# Reading a Nanobody Interface on a Helix-Turn-Helix Protein

## The target and its site

Our target was a helix-turn-helix domain-containing protein from Psychrobacter, and the sequence shown may be one domain of it. Helix-turn-helix folds are best known for binding DNA. The binder was a nanobody, a single antibody domain that meets its target mainly through three loops, CDR1, CDR2 and CDR3. Every structure and every binding outcome described here was computed; none was measured in a laboratory.

Target sequence: MLQLPPPHTCLEKLEKAGVNQNDIGLKVGIHQSSISRIQNQLFKRTSWQTVERIQSLYQHVCINKEPLNDFINYEDFIRLEDAEHA

Starting nanobody sequence: QVQLVESGGGLVQAGDSLTLSCAASGRTFSLFGMGWFRQHPGKEREFVASIILSSGRTYYADSVKGRFTISRDDVKNMVYLQMNSLKPEDTAVYYCAASKHALGLRLARAYAYWGQGTQVTVSS

Predicted structure:
Amino acid sequence: MLQLPPPHTCLEKLEKAGVNQNDIGLKVGIHQSSISRIQNQLFKRTSWQTVERIQSLYQHVCINKEPLNDFINYEDFIRLEDAEHA
Amino acid sequence: QVQLVESGGGLVQAGDSLTLSCAASGRTFSLFGMGWFRQHPGKEREFVASIILSSGRTYYADSVKGRFTISRDDVKNMVYLQMNSLKPEDTAVYYCAASKHALGLRLARAYAYWGQGTQVTVSS
């Protein structure tokens, strides 16, 4: 089983890898103010879905070493989800 | 790359139980989630269940919640679907799927890797 770090650690590693907070927000679907709350370890207020999206982005960029642009933006994902159910 | 092979399908009677298995091989370390979908004749694939490989968190379609259980065996690289209290409407081809992403694990479109499917037929 691959154990992933808690979300605040994932965000720290993403920033160290050169992914700025604006890009993190676009990929995960959270505002920059929410990033600050998570970095201060207030993640129990963060939905499990948001935690999973942060961890998935970390795995994509930091573990799998895949290009940031290959990860779908949250708004594009929502558009695809709506189209599938429409 | 990742290869998925389903097994365990068959013909059963209503009320019976059946366990489907999915063996994953190849670059399985790159996977974030795995799931089960099913397809009724003439219909689109529909979501059944999914599991996040790092946390073990599970998600279910409302139609199977309480009857089906998704689980994993990390040693064998297996994912299972335990199906209890089977009904004729559960008759379908069941597909195992795997994704490198957390987004859209309820959507077939989000899964990059698919098995070839296993038939489950539930007679009344």
């Amino acid at each position: 089983m691959l154990q992933l770090p808690p979300p605040h650690t994932c965000l720290e590693k993403l920033e160290k890898a050169g992914v700025n907070q604006n890009d993190i927000g676009l990929k995960v679907g959270i505002h920059q103010s929410s990033i600050s709350r998570i970095q201060n370890q207030l993640f129990k207020r963060t939905s499990w879905q948001t935690v999973e999206r942060i961890q998935s982005l970390y795995q994509h960029v930091c573990i799998n070493k895949e290009p940031l642009n290959d990860f779908i933006n949250y708004e594009d994902f929502i558009r695809l989800e709506d189209a599938e159910h429409a | 790359q990742v290869q998925l092979v389903e097994s365990g399908g068959g013909l059963v009677q209503a009320g019976d139980s059946l366990t489907l298995s999915c063996a994953a091989s190849g670059r399985t370390f790159s996977l974030f989630g795995m799931g089960w979908f099913r397809q009724h004749p003439g219909k689109e694939r529909e979501f059944v269940a999914s599991i996040i490989l790092s946390s073990g968190r599970t998600y279910y379609a409302d139609s199977v919640k309480g009857r089906f259980t998704i689980s994993r065996d990390d040693v064998k690289n297996m994912v299972y679907l335990q199906m209890n209290s089977l009904k004729p409407e559960d008759t379908a081809v069941y597909y195992c799927a795997a994704s490198k992403h957390a987004l859209g694990l309820r959507l077939a479109r989000a899964y990059a890797y698919w098995g070839q499917g296993t038939q489950v037929t539930v007679s009344s």

Residues were numbered sequentially along each chain, so the nanobody numbers do not follow an antibody scheme.

In the starting model, the three loops divided the site between them. CDR2 faced a helical stretch of the target, where binder R57 lay against target W48 and formed a salt bridge with target E52. Binder Y59 also hydrogen-bonded to E52. CDR1 placed F32 against target L4, E52, Q55 and S56, while the backbone of F29 hydrogen-bonded to target Q59. CDR3 reached a greasier area, with L103 against target R53, F71, I72 and F77. Nearby, binder K100 formed a salt bridge with target E66, and L107 lay against target E81 and E84.

Each step below was compared with the incumbent, the best design so far, which began as this starting nanobody.

## The CDR3 flank and the charged helix

The first step made the substitution A108Y, in CDR3. It was predicted to be harmless, leaving affinity about level, and the incumbent stayed. A108 had no steady contact with the target. The model could not place Y108 reliably, so the contacts do not explain why a much larger side chain made so little difference.

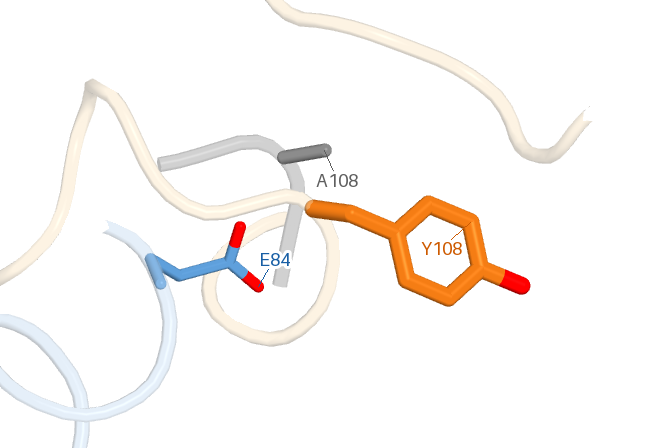
Close-up of A108Y, with the old side chain in gray, the new one in orange and target residue E84 in blue. These views use one predicted model apiece and draw its polar contacts as dashes; the discussion ignores those that don't recur across predictions.

Next came R57E/A102V, joining a CDR2 substitution to one in CDR3. The pair was disfavored by the calculation, and the incumbent stayed. R57 had paired with target E52; A102 had touched E52, and its backbone had hydrogen-bonded to target S56. Neither new side chain was placed reliably. A negative E57 would probably suit negative E52 poorly, but the share owed to V102 remained unknown.

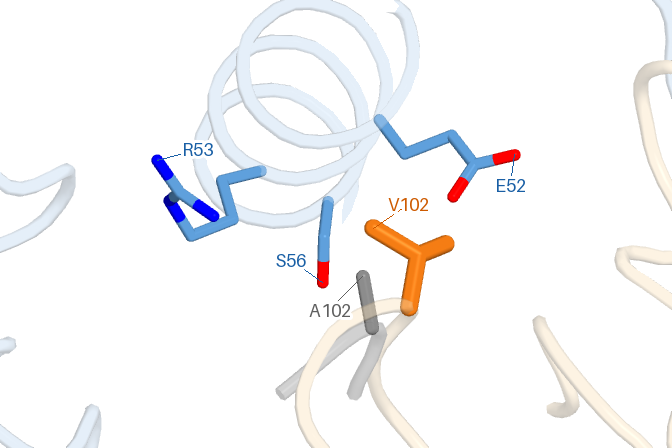
Close-up of A102V, laid onto the earlier design's pose, with target residues E52, R53 and S56.

The third step kept the positive charge at that CDR2 position: R57K. Even so, it was a poorer predicted binder, and R57 was retained. The arginine had combined contact with target W48 and a salt bridge to target E52. K57 had no reliable placement, so its new contacts could not be read. The inference is modest: positive charge alone was probably not enough here.

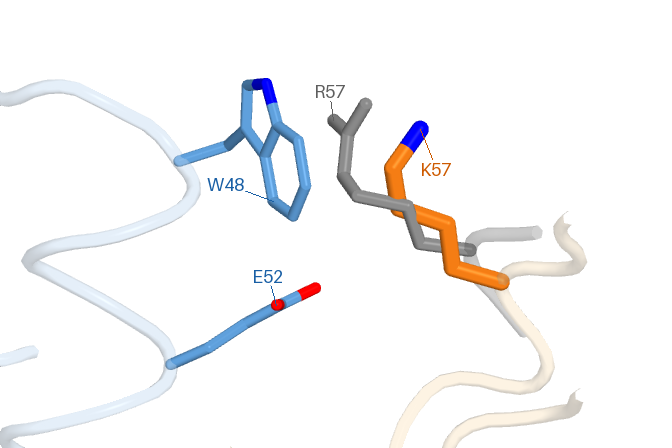
Close-up of R57K, with target residues W48 and E52.

We then turned to L31K/L107K, one lysine in CDR1 and one in CDR3. Predicted affinity fell, and neither substitution was carried forward. L31 had only grazed target Q59, while L107 had lain against target E81 and E84. Lysine near those acidic residues might have looked attractive on charge alone. With both new side chains poorly placed, the contacts explain neither the fall nor which lysine caused it.

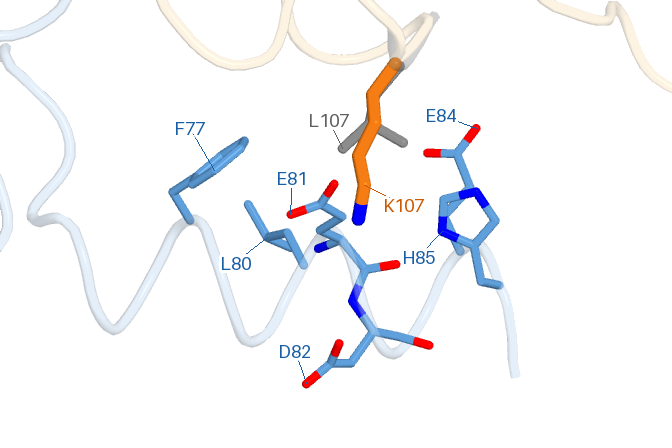
Close-up of L107K, laid onto the earlier design's pose, with target residues F77, L80, E81, D82, E84 and H85.

## The hydrophobic patch under CDR3

The fifth step, L103W, enlarged the CDR3 side chain at the greasy patch. The calculation called it neutral, so the incumbent kept L103. W103 held the leucine's contacts with target R53, F71, I72 and F77, and added Y74. Elsewhere, binder R27 gained a salt bridge with target E66, F29 met N64 and A110 met F77. Against that, A102 lost its backbone hydrogen bond to target S56, and L107 lost E84. These gains and losses may have offset one another.

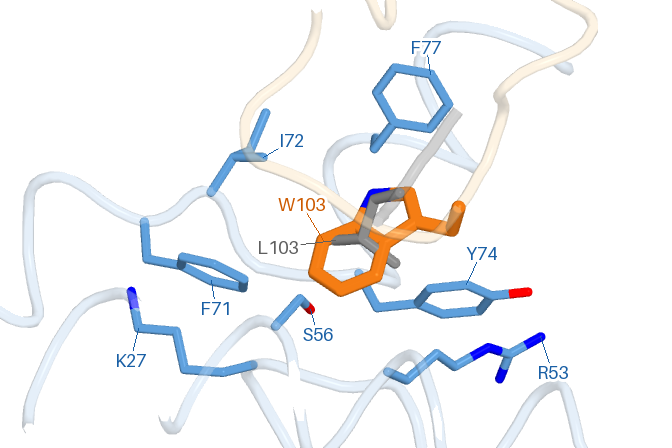
Close-up of L103W, with target residues K27, R53, S56, F71, I72, Y74 and F77.

At the same position, the next step tried phenylalanine together with a smaller neighbor: L103F/A110G. The pair was predicted to improve binding by a large margin, and it became the new incumbent. F103 kept the leucine's contacts and added target V28 and Y74, while G110 lightly met F77. Around them, F29 and H101 gained contact with target N64 and I72, and R109 with F77. Some older links went, including the backbone hydrogen bonds from F29 to Q59 and from A102 to S56, and L107's contact with E81. Phenylalanine, bulkier than leucine but smaller than tryptophan, may have suited this patch best. Still, G110 arrived with it, so the credit could not be divided.

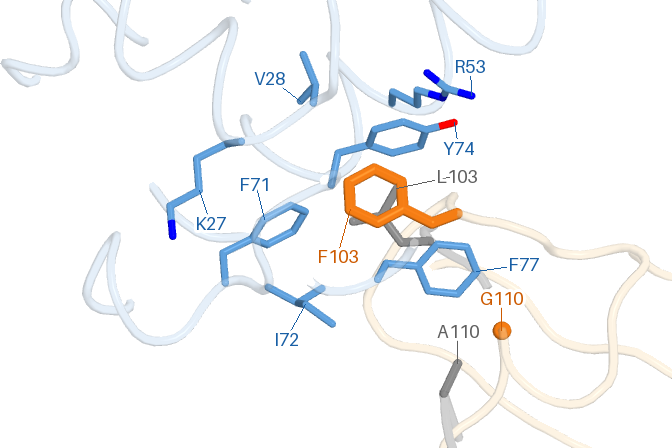
Close-up of L103F/A110G, with target residues K27, V28, R53, F71, I72, Y74 and F77.

## CDR1 beside N64 and E66

The seventh step changed neighboring CDR1 residues: F29S/S30L. Predicted affinity rose plainly, and the pair was carried forward. F29 had rested against target N64 and hydrogen-bonded to it through its backbone. S29 kept that backbone bond and added a side-chain hydrogen bond to N64. Next door, S30 had made only slight contact with target Q59, N64 and E66, whereas L30 lay firmly against N64 and E66. The larger leucine may have covered this edge better, though the two changes were not separated.

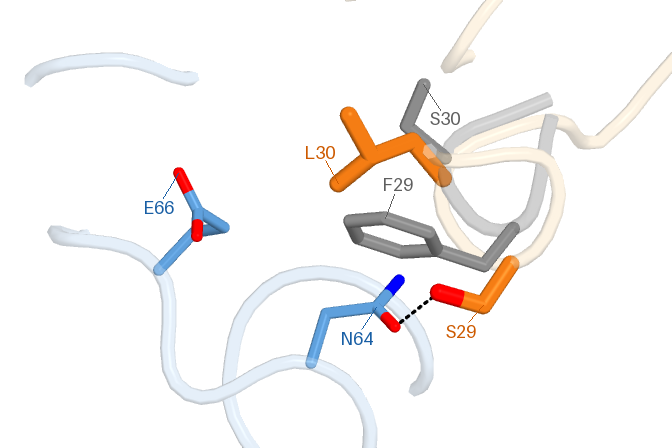
Close-up of F29S/S30L, with target residues N64 and E66.

Back in CDR3, L107F replaced leucine with a larger aromatic side chain. It was predicted to be harmless but no improvement, and L107 stayed. Both the old and new side chains only brushed target E81. Binder A102 lost its contact with target R53, without a visible predicted cost. The likely reason for the neutral result is that position 107 had little hold on the target to begin with.

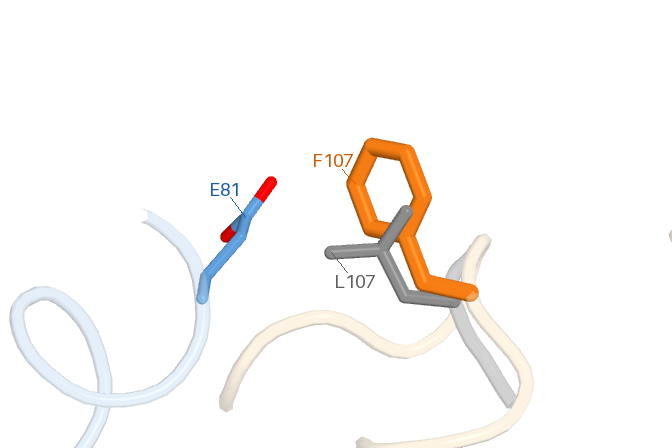
Close-up of L107F, with target residue E81.

L30F then tested an aromatic ring where the new CDR1 leucine sat. The calculation disfavored it, and L30 remained in the incumbent. L30 had rested firmly on target N64 and E66; F30 made only light contact with Q59, N64 and E66. The side-chain hydrogen bond from S29 to N64 also disappeared. Here the bulkier ring probably fitted less well than leucine.

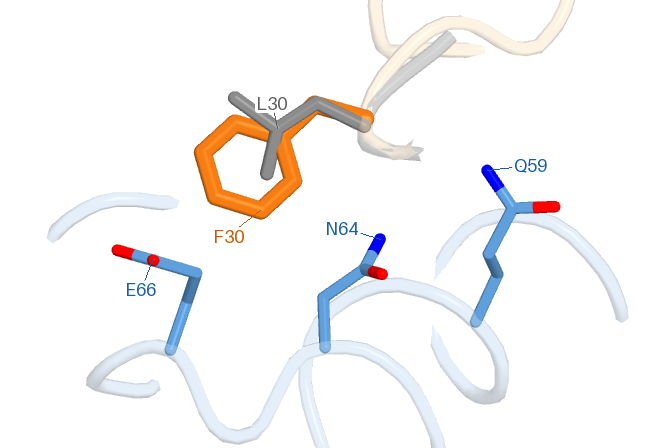
Close-up of L30F, with target residues Q59, N64 and E66.

## Across CDR2, CDR1 and CDR3

The tenth step returned to CDR2 with R57D. This was predicted to be harmful, so R57 was kept. The incumbent's arginine touched target W48 and paired with target E52. D57 instead put a second negative charge close to E52, and repulsion is the natural inference. Binder R109 gained a salt bridge with target E81, but that evidently did not make up the difference.

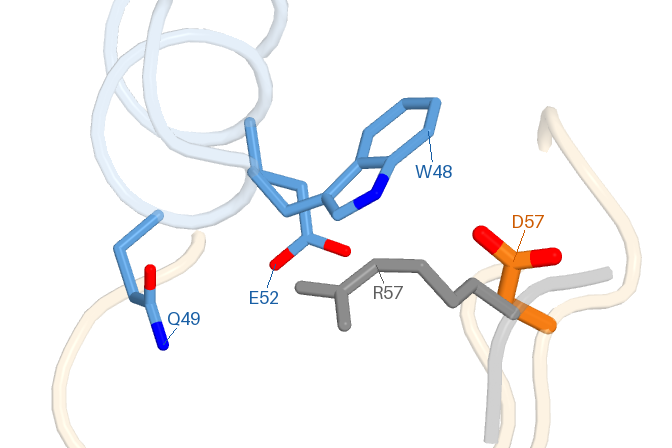
Close-up of R57D, with target residues W48, Q49 and E52.

R57M/G110Y paired a neutral side chain in CDR2 with a large one in CDR3. The result was a far poorer predicted binder, and the incumbent stood. M57 kept contact with target W48 but, having no charge, lost the salt bridge to E52. Y110 gave up a light touch on target F77 and rested on L80. Binder L53 gained M1, and A102 regained a backbone hydrogen bond to S56. Meanwhile L30, H101 and R109 lost contact with E66, I72 and F77 respectively. Losing the salt bridge probably hurt, but the size of the fall could not be assigned to either substitution.

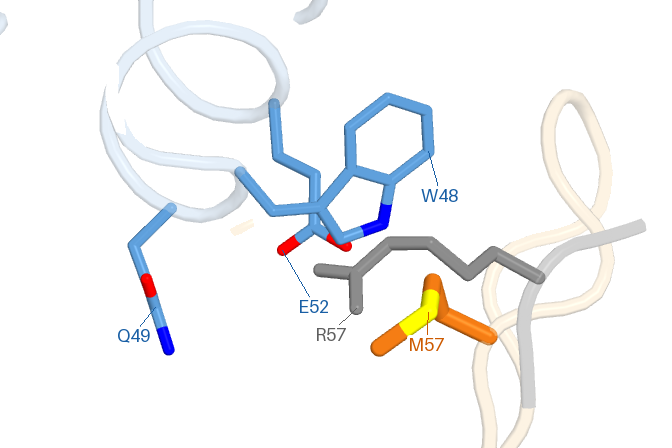
Close-up of R57M, with target residues W48, Q49 and E52.

In CDR1, the twelfth step was G33A, the addition of a single methyl group. It was favored by the calculation and became the new incumbent. Neither G33 nor A33 had a steady contact with the target, and the side-chain hydrogen bond from S29 to target N64 was lost. The contacts therefore do not explain the gain, which did at least belong to one substitution.

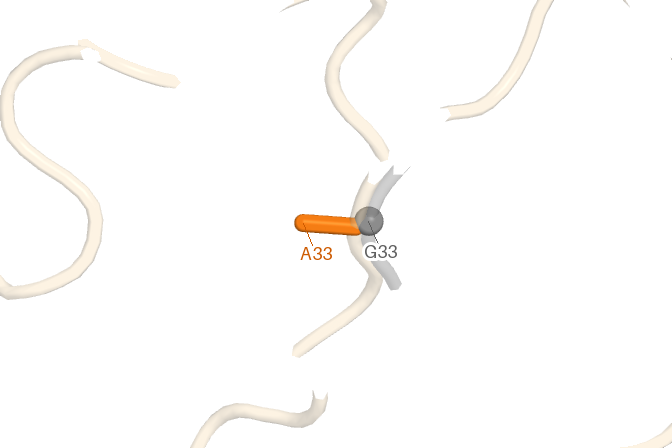
Close-up of G33A, where no target residue is close enough to be drawn.

I52V/L107F trimmed a CDR2 side chain and enlarged one in CDR3. Predicted affinity held about level, and neither change was adopted. V52 touched target E52 more lightly than I52 had. F107 brushed target E81, where L107 had no steady contact, and S29 regained its side-chain hydrogen bond to N64. These small shifts may have balanced out.

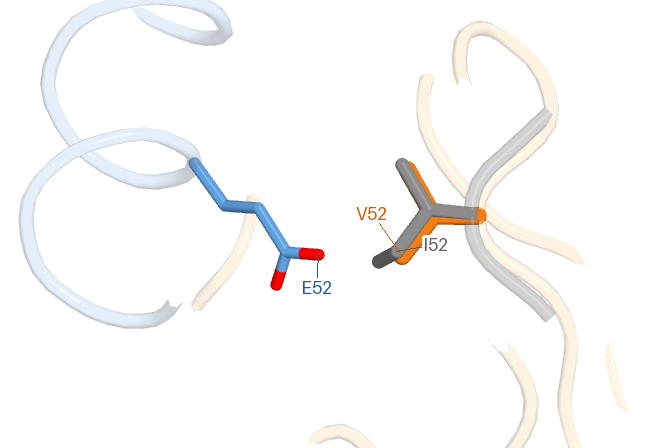
Close-up of I52V, with target residue E52.

The next step altered two CDR3 residues at the greasy patch: H101Y/F103L. The pair was predicted to impair binding severely, and both original residues stayed. H101 had rested on target F71, I72 and F77; Y101 kept F71 and gained a side-chain hydrogen bond to the backbone of D70. L103 kept R53, Y74 and F77 but lost V28, F71 and I72. Binder L107 gained E81, while R109 lost F77. Reduced hydrophobic contact probably contributed, though the two substitutions could not be judged apart.

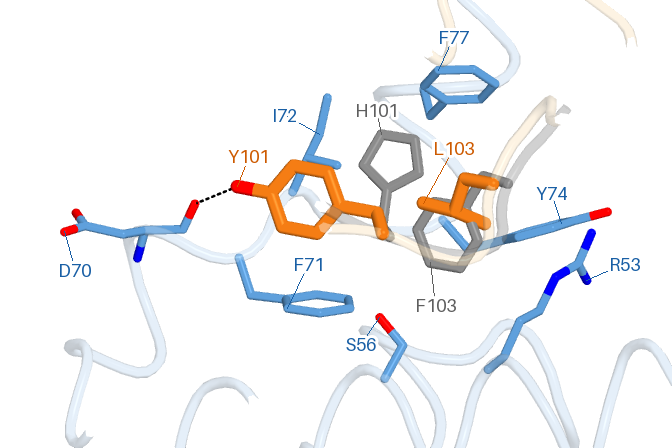
Close-up of H101Y/F103L, with target residues R53, S56, D70, F71, I72, Y74 and F77.

I52V was then tried alone. It was neutral in the calculation, so I52 stayed. Isoleucine and valine both rested against target E52. They are similar greasy side chains, and the smaller one was probably large enough to preserve that contact.

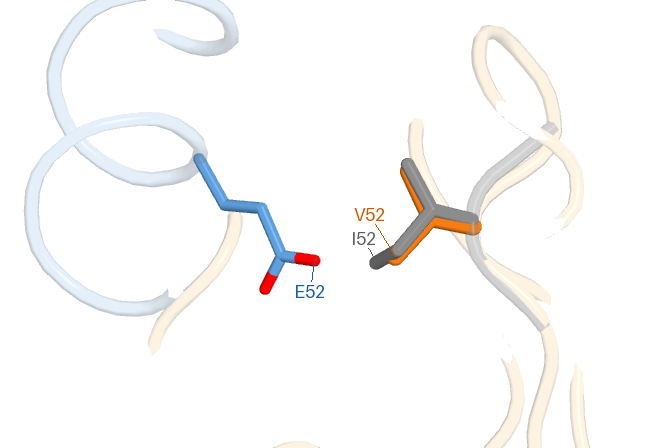
Close-up of I52V, with target residue E52.

F32V/K100N reduced a CDR1 aromatic and removed a CDR3 charge. Predicted affinity dropped sharply, and the incumbent was retained. F32 had spanned target L4, E52, Q55 and S56, whereas V32 held only S56. K100 had lightly touched S56 and F71; N100 lightly touched F71 alone. S29 regained its side-chain hydrogen bond to N64, and L107 gained E81, but A102 and R109 lost R53 and F77. The smaller V32 probably covered too little surface, but K100N may also have contributed.

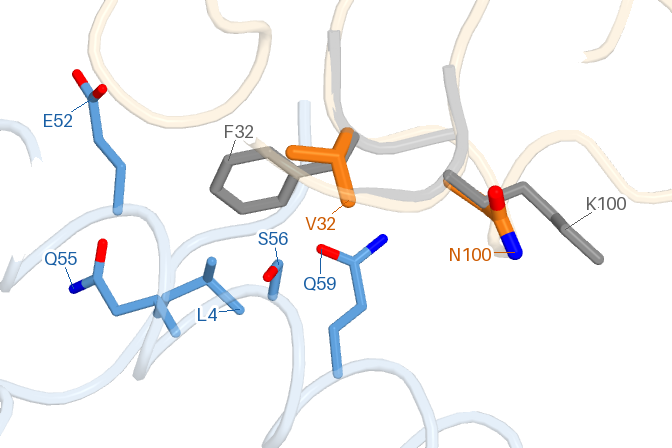
Close-up of F32V/K100N, with target residues L4, E52, Q55, S56 and Q59.

L107F returned as a single substitution in this newer background. The calculation again saw no meaningful difference, and L107 stayed. Neither side chain had a steady contact with the target, which probably explains why the exchange mattered so little.

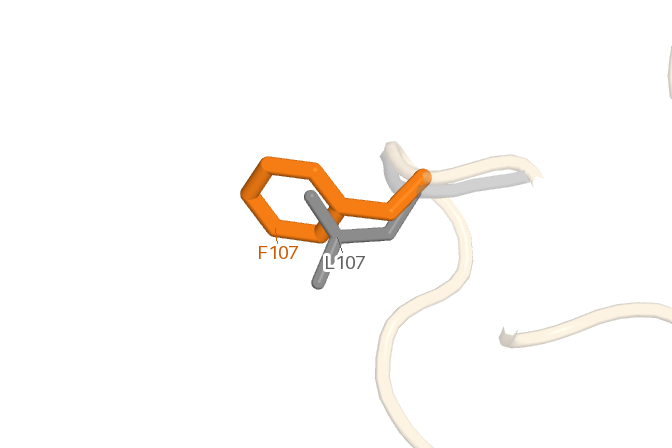
Close-up of L107F, where no target residue is close enough to be drawn.

The eighteenth step was I52V/Y111F, across CDR2 and CDR3. It was predicted to be neutral, and the incumbent stood. V52 touched target E52 only lightly, while neither Y111 nor F111 had a steady target contact. S29 regained its side-chain hydrogen bond to N64. With so little changed at the interface, a level result was unsurprising.

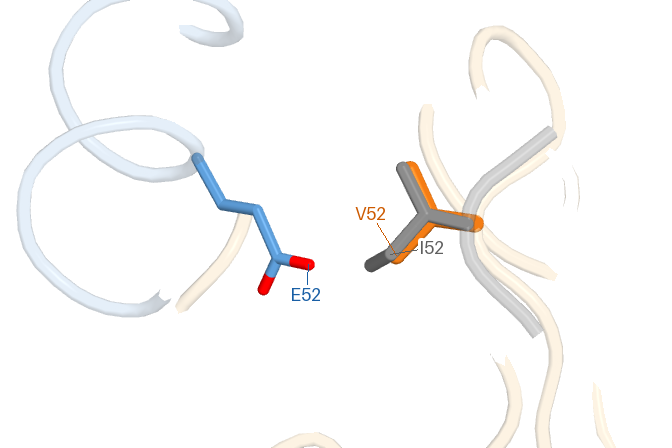
Close-up of I52V, with target residue E52.

## The whole interface

That was the end of the series. The best design was the one established by G33A, which also carried L103F/A110G and F29S/S30L. It was a far better predicted binder than the starting nanobody, and the model placed its interface with confidence.

Final nanobody sequence: QVQLVESGGGLVQAGDSLTLSCAASGRTSLLFAMGWFRQHPGKEREFVASIILSSGRTYYADSVKGRFTISRDDVKNMVYLQMNSLKPEDTAVYYCAASKHAFGLRLARGYAYWGQGTQVTVSS

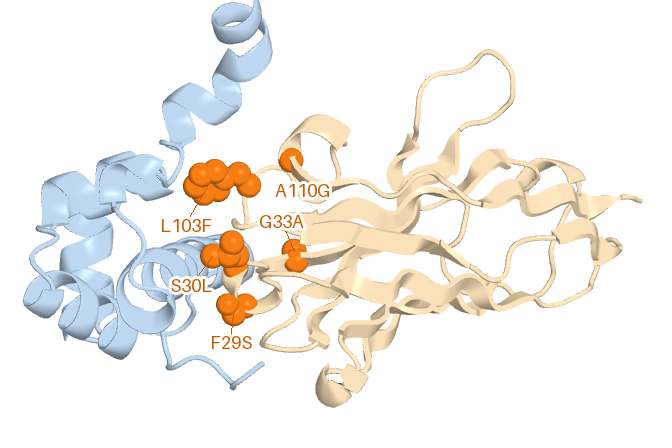
The whole final complex, with the target in pale blue, the binder in pale orange and the side chains that differ from the start as orange spheres.

## What this target wants from a binder

The predictions favored arginine at binder position 57, where it could meet target W48 and pair with target E52. Lysine and aspartate were each worse alone, and glutamate and methionine were worse in pairs. The advice is to keep both the charge and the arginine, and to avoid acidic residues there.

Against the greasy patch of V28, F71, I72, Y74 and F77, they favored phenylalanine at binder position 103. Tryptophan was no better than the original leucine, and returning to leucine accompanied a large loss. Because the gain came with A110G and the loss with H101Y, that preference keeps some doubt. A small residue at 110 and histidine at 101 remain sensible choices, not isolated rules.

In CDR1, leucine at position 30 was favored over phenylalanine beside N64 and E66, while its gain over serine came together with F29S. Large, aromatic F32 appeared valuable across L4, E52, Q55 and S56, though its only test also changed K100. Alanine was favored over glycine at 33 for reasons the contacts did not reveal.

Other positions were more forgiving. Valine could replace I52, and phenylalanine L107, with little predicted effect; L107K fell only alongside L31K, so its own effect stayed open. Overall, the predictions favored a binder that answers E52 with arginine, fills the greasy patch with a well-sized aromatic, and covers the N64 and E66 edge with a compact greasy side chain.